Researcher: The surface this nanobody covers is mostly loops, with exposed aspartates and arginines, a proline and a phenylalanine. It belongs to the putative N-acetylmannosamine-6-phosphate 2-epimerase of Haemophilus influenzae.

The target sequence is MSKLSYQEVLSQIQYGLISSCQPVDDGPMDKPEIVSAMAQASVMGGRSGLRIEGVDNLKATRPFVNVPIIGIVKRDLPDSPVRITPFLQDIEDLANAGADIIAVDGTSRPRPVDIESAVKKIHEMGCLAMADCSNLEEGLYCKALGFDIVGSTMSGYTGGAVPEEPDYQLVKDLKSAGCFVMAEGRYNTPELAKVAIEIGADCVTVGSALTRLEHIVSWFANSVKSAR

The starting nanobody, our first reference, is EVQLVESGGGVVQPGRSLRLSCAASGFTISDGRMHWVRQAPGKGLEWIGNIRKYDRTEYNPSLKSLVTISRDDSTNTLYLQMNSLRAEDTAIYYCARIIREDEGDGDDRTTSWGKGTLVTVSS

In silico complex, binder last:
């Protein structure tokens, strides 16, 4: 089967749900075969596109699903706040493992590889490029560099307290500026995910509320404890 | 108080091997991610790699074949093994600890650094 064109990939994800299948780091579900099962269940549940972290997890998943996959590599670098796909080799490895889309941190923060080199490498590998941004200025800069998808992913996650609500205004502003917009970050209920599309996002990604069991259980347990 | 003390640096000939140590105090080294970073003269910081729970390791792709990170929980010590050293491996080598303030995906974190140990690769 030939690789989908850029337009076919965008068409398949538009107005849809992306399931981000990222278990808690070092937790009991942090294994390639379990990530692959989460991804397959996500497809069965809603015919979603997927967001997969890690080359081994992507390799374990790709043979079992035919929906678009957004690939990332997360690294905790002591000398940079950038975690999402920080090296050119990460981009190459994700593409070779079968990613259709590769997402990188699109923020203006210090990084080991400049973002211009990242988008160029992604396109050289035949993948769509997604920028995980925290604000409008970053989104517009990344769009101008040639990123195909701009996400609200980093809004609320670049310092300070994490807001309770999704950043609706960023989604609206990015869409008004002509971006293909991925709403991501704190869309933790079906109703909130629907709102993302209603306010103009082309697509919505949900992670913790779908696939991070330890977090979901914690939400319930804390609520139960507060009854006393 | 968290303290990280690197040792094992010095002058070494090209092609030789060297093992650096990082003695940790004020916390248990196996509870989090421990990193090695280096800074060559006139250059920025370069992440080497880390070791995480269950001794899982990750490396900077450009250095992956040259280094091995390990730890000894009984002595609370982190190690960096470097092989086939070259002149460009001359640098100050630091160990570092990252503590994340939320449950995994947070942007709040604290990094504790050692003072570094100088490695000079010279004939």
């Amino acid at each position: 089967m030939s690789k989908l064109s850029y337009q076919e990939v965008l068409s398949q994800i538009q107005y849809g749900l992306i399931s981000s299948c990222q278990p808690v780091d070092d937790g009991p579900m942090d294994k390639p075969e379990i990530v692959s099962a989460m991804a397959q269940a996500s497809v069965m549940g809603g015919r979603s596109g997927l967001r997969i972290e890690g080359v081994d997890n992507l390799k374990a998943t790709r043979p079992f699903v035919n929906v678009p996959i957004i690939g990332i590599v997360k690294r905790d670098l002591p000398d940079s706040p950038v975690r999402i796909t920080p090296f050119l080799q990460d981009i190459e490895d994700l593409a070779n493992a079968g990613a259709d889309i590769i997402a990188v941190d699109g923020t203006s923060r210090p990084r080991p590889v400049d973002i211009e080199s990242a988008v160029k490498k992604i396109h050289e590998m035949g993948c769509l490029a997604m920028a995980d941004c925290s604000n409008l200025e970053e989104g517009l800069y990344c769009k101008a560099l040639g990123f195909d998808i701009v996400g609200s992913t980093m809004s609320g996650y670049t310092g300070g307290a994490v807001p309770e609500e999704p950043d609706y205004q960023l989604v609206k502003d990015l869409k008004s500026a002509g971006c293909f917009v991925m709403a991501e970050g704190r869309y933790n209920t079906p109703e909130l995910a629907k709102v993302a599309i209603e306010i103009g996002a082309d697509c919505v990604t949900v992670g913790s509320a779908l696939t991070r069991l330890e977090h979901i259980v914690s939400w319930f347990a804390n609520s139960v404890k507060s009854a006393r | 108080e968290v303290q990280l003390v690197e040792s094992g640096g010095g002058v070494v000939q090209p092609g030789r091997s060297l093992r650096l140590s990082c003695a940790a105090s004020g916390f248990t080294i196996s509870d989090g991610r421990m990193h090695w970073v280096r800074q060559a003269p006139g250059k920025g910081l370069e992440w080497i790699g880390n070791i995480r729970k269950y001794d899982r390791t990750e490396y900077n792709p450009s250095l992956k074949s040259l280094v091995t990170i390990s730890r000894d929980d009984s002595t609370n010590t982190l190690y960096l093994q470097m092989n086939s050293l070259r002149a460009e491996d001359t640098a100050i080598y630091y160990c570092a600890r990252i503590i994340r303030e939320d449950e995994g995906d947070g942007d709040d974190r604290t990094t504790s650094w050692g003072k570094g140990t100088l490695v000079t690769v010279s004939s």

How do they meet?

Modeller: Every structure and outcome here is computed, not measured. With each chain numbered sequentially, binder H35, V37, W47, A96, I98 and W113 surround target P78. Arginines in CDR1 and CDR2 pair with target aspartates, while CDR3 reaches target R212.

Researcher: What do E58->D, E101->Y, D107->G and D108->P do together?

Modeller: Predicted binding is about the same. Binder D58 gains a salt bridge to target R75, but binder D105 loses one to target R212, and G107 gives up target T158. These changes may offset each other.

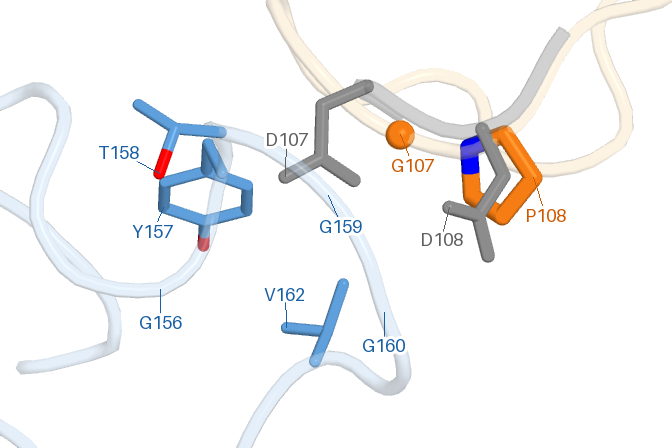
D107->G and D108->P near target Y157 and G160, with old side chains gray, new ones orange and target residues blue. These views use one predicted model apiece and draw its polar contacts as dashes; the discussion ignores those that don't recur across predictions.

Researcher: And H35->W, I98->L, R100->N and R109->Y?

Modeller: The calculation strongly disfavors this mutant, which cannot be placed reliably. The original residues all hold the target loop from D76 to S80. Crowding or lost polar bonds could be responsible, but no replacement is isolated.

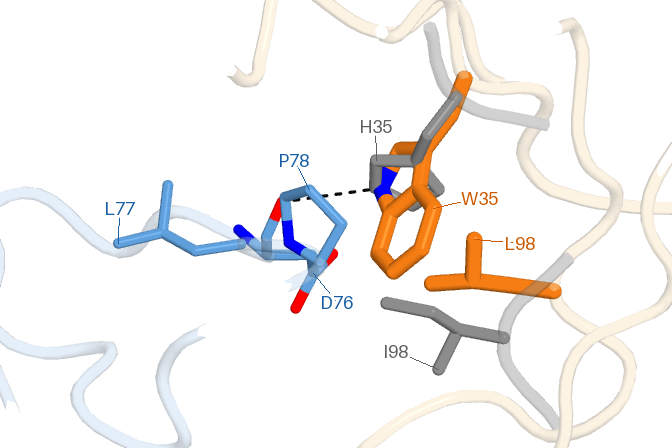
H35->W and I98->L beside target D76, L77 and P78.

Researcher: What about E103->D alone?

Modeller: The predicted effect is neutral. The glutamate rests against target H215; the aspartate hydrogen-bonds to it and adds a salt bridge to target R212, without net benefit.

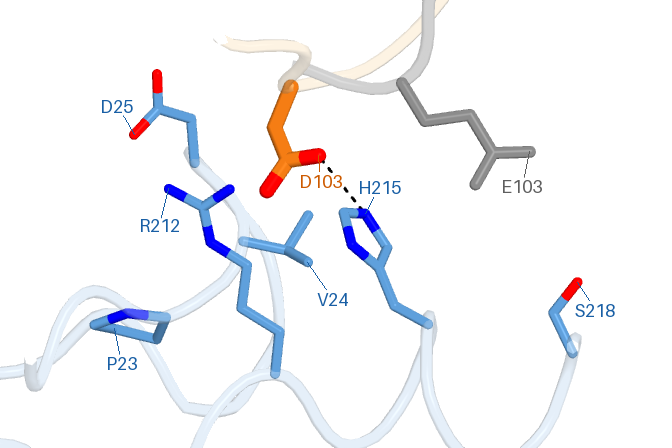
E103->D near target V24, R212 and H215.

Researcher: And D108->L?

Modeller: Predicted binding hardly changes. Leucine settles against target G160, which the aspartate only grazes, suggesting that this contact contributes little.

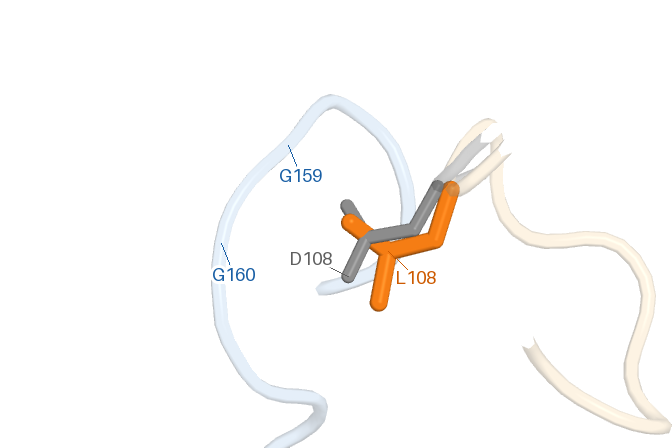
D108->L beside target G159 and G160.

Researcher: What happens with R33->N?

Modeller: Predicted binding is stronger, and this mutant becomes the reference. The arginine forms salt bridges with target D25 and D76, whereas asparagine just brushes D76. Binder R52 also loses its bridge to target D30, so the contacts don't explain the gain. Perhaps a long, charged side chain is costly to accommodate here.

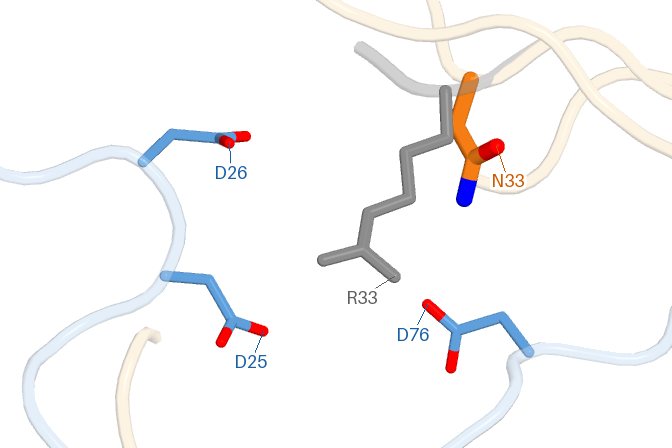
R33->N near target D25, D26 and D76.

Researcher: On that reference, what about E58->D, I98->L, D107->G and R109->Q?

Modeller: The modelled interface holds level. Binder Q109 keeps a hydrogen bond to the target backbone at L77 but not S80, and G107 forfeits a salt bridge to target R109. New contacts from binder Y59 and P61 to target R75 may compensate.

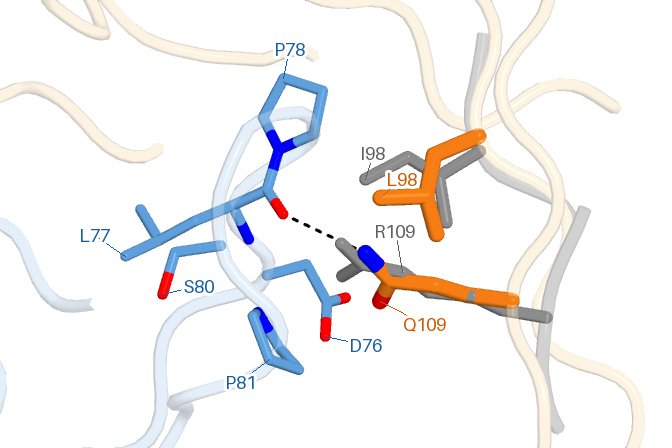
R109->Q and I98->L along target D76, L77, P78 and S80.

Researcher: G106->Y with T111->V?

Modeller: The calculation has no real preference. Unlike glycine, the tyrosine lies against target G160 and V162 and hydrogen-bonds to the G160 backbone, yet brings no evident gain. Valine touches target P78, as threonine does.

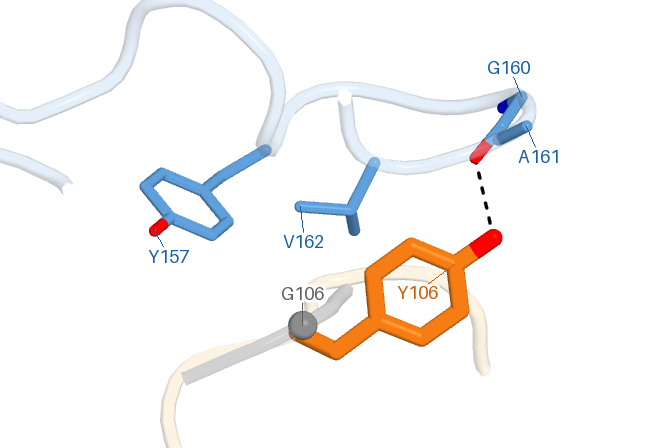
G106->Y near target Y157, G160 and V162.

Researcher: How about R56->K, E58->D, I98->L and D107->G?

Modeller: It is a comparable predicted binder. Lysine preserves the salt bridges to target D26 and D30, so either positive side chain seems to serve. A bridge to target R75 appears, while those to target R109 and R212 disappear.

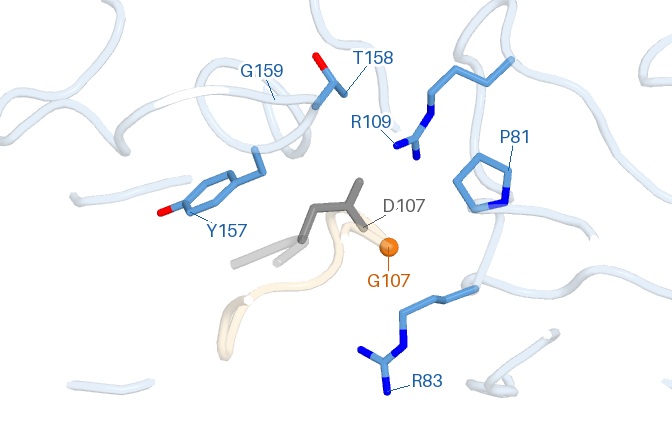
D107->G near target P81, R83 and R109.

Researcher: And just E58->D and D107->G?

Modeller: Predicted binding stays level. The same exchange recurs: binder D58 pairs with target R75, while the bridges to target R109 and R212 are lost.

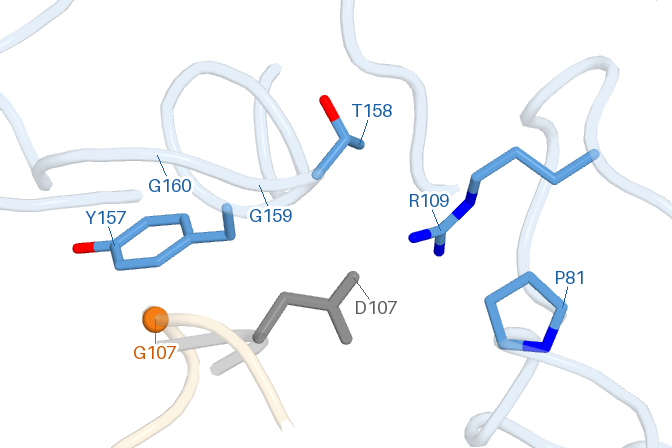
D107->G near target R109, T158 and G160.

Researcher: What of R52->N, R56->N, R100->E and D108->Q?

Modeller: The modelled interface deteriorates sharply, leaving no dependable binding arrangement. The replaced arginines pair with target D26, D30 and D76. Removing their charges and putting a glutamate near D76 plausibly spoils the match to this acidic surface.

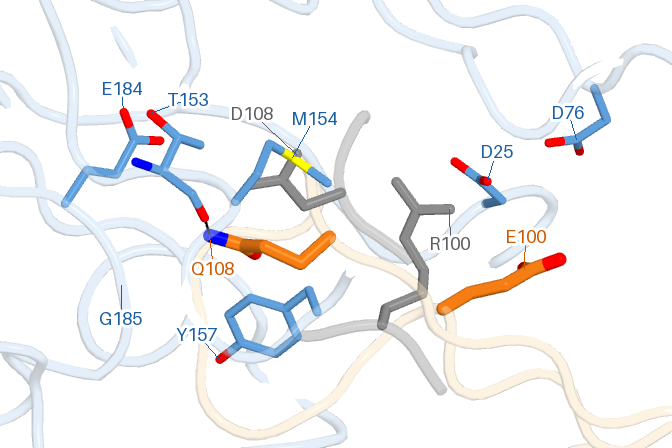
R100->E and D108->Q with target D25, D76 and Y157, the old binder superimposed on the new pose.

Researcher: And H35->K, Y54->N, A96->Y and E103->H?

Modeller: This is a far poorer predicted binder, and its placement is uncertain. In the reference, binder H35 and A96 sit against target P78, while Y54 and E103 hardly engage. Charge or bulk beside the proline is the likelier cause, though unproven.

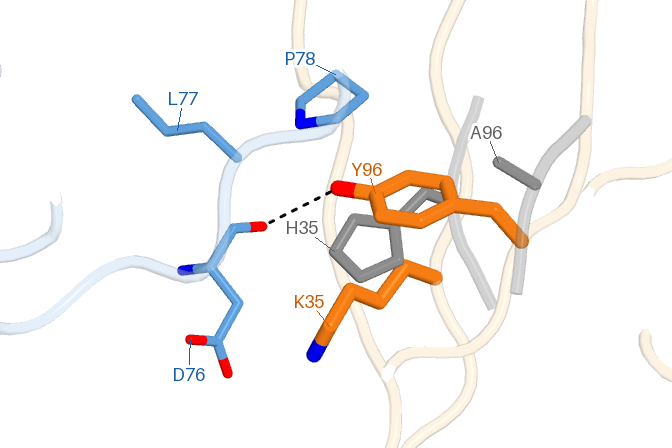
H35->K and A96->Y beside target D76, L77 and P78.

Researcher: What about E103->D with T111->V?

Modeller: The predicted effect is slightly positive, and both enter the reference. Binder D103 only skims target H215, and V111 retains the contact with target P78. Valine's nonpolar surface may suit proline, but the contacts show no clear cause, and both replacements also occur in neutral mutants.

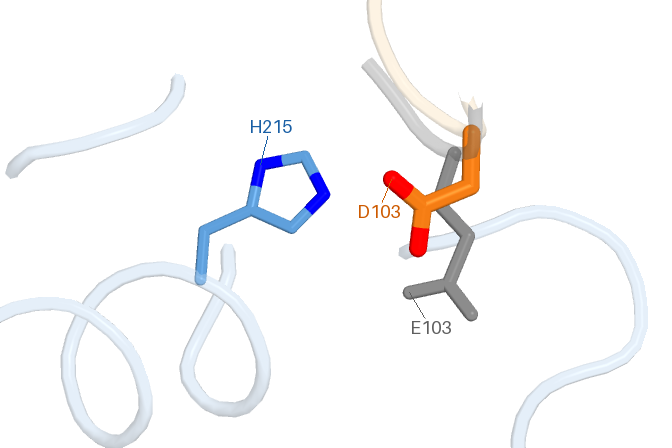
E103->D beside target H215.

Researcher: Then N33->Q, I99->V, G106->Y and D107->G?

Modeller: Predicted binding is essentially unchanged. In this reference binder N33 hydrogen-bonds to target D76; glutamine keeps that bond and fits more closely against it. The tyrosine meets target Y157 and V162, but glycine drops the bridge to target R109, possibly cancelling any gain.

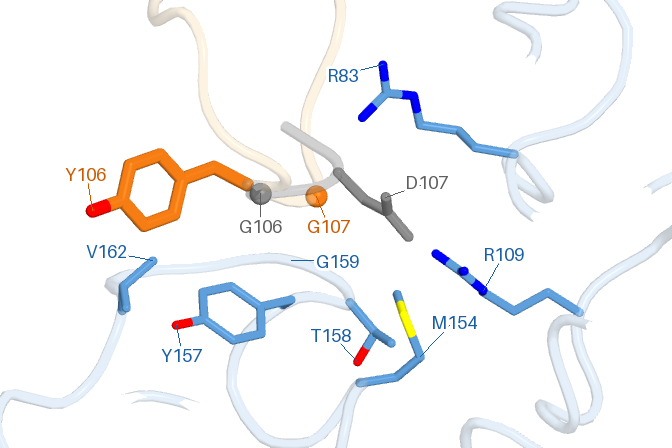
D107->G and G106->Y near target R109, Y157 and V162.

Researcher: And N33->S with D108->P?

Modeller: Predicted binding is weaker. Serine loses the hydrogen bond to target D76, perhaps being too short, and binder N60 and P61 slip off target F87. Proline scarcely reaches target G160 but could constrain CDR3, so either replacement may contribute.

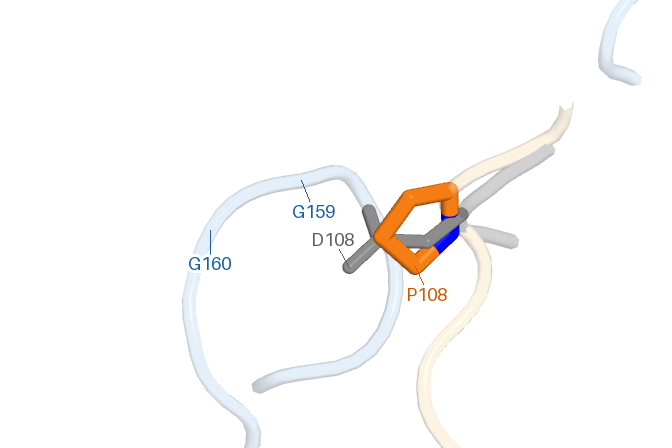
D108->P beside target G159 and G160.

Researcher: What about N33->Q, I98->L, G104->D and G106->Y?

Modeller: This mutant is slightly favored by the calculation and becomes the reference. Binder D104 makes a salt bridge to target R212 that glycine cannot, and binder D103 joins it. Glutamine keeps the bond to target D76, tyrosine leans on target V162, and leucine retains target D76 while releasing L77 and P78. The added charge pairing may help, but the credit belongs to the set.

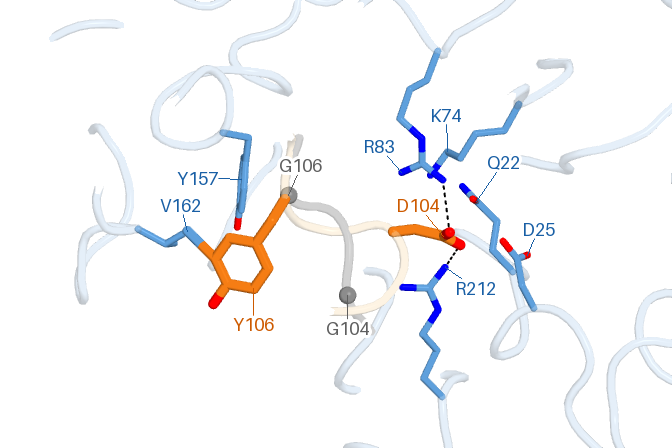
G104->D and G106->Y near target R83, Y157, V162 and R212.

Researcher: Which design is best overall?

Modeller: That latest reference, a far better predicted binder than the start, with a confidently modelled interface. It carries R33->Q, I98->L, E103->D, G104->D, G106->Y and T111->V.

Its sequence is EVQLVESGGGVVQPGRSLRLSCAASGFTISDGQMHWVRQAPGKGLEWIGNIRKYDRTEYNPSLKSLVTISRDDSTNTLYLQMNSLRAEDTAIYYCARLIREDDDDYDDRTVSWGKGTLVTVSS

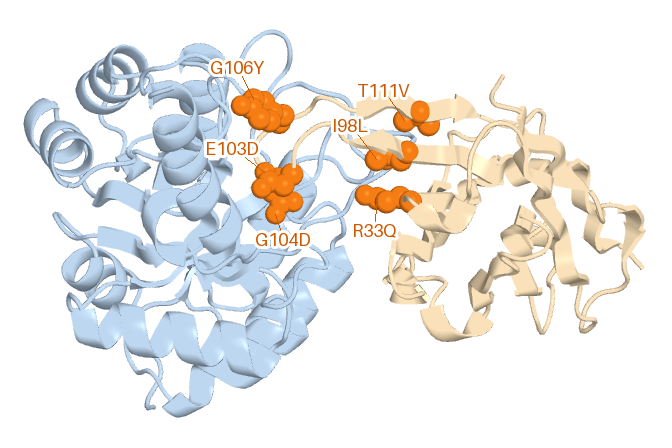
The whole final complex, with the target pale blue, the binder pale orange and side chains that differ from the start as orange spheres.

Researcher: So what does this target want from a binder?

Modeller: The predictions favor a snug, largely nonpolar cradle for target P78, built from binder H35, V37, W47, A96, V111 and W113. They favor positive side chains at binder 52, 56 and 100, facing target D26, D30 and D76. At binder 33, however, they prefer a neutral amide, and asparagine in place of arginine is the only gain traced to a single replacement.

In CDR3, aspartates at binder 103 and 104 facing target R212, and a tyrosine at 106 against target V162, accompany small gains in combination. Avoid bulk or charge around the proline, removing the arginines at binder 52, 56 and 100 together, and pairing serine at 33 with proline at 108, though each warning rests on combined replacements. An extra contact alone often leaves predicted binding where it is.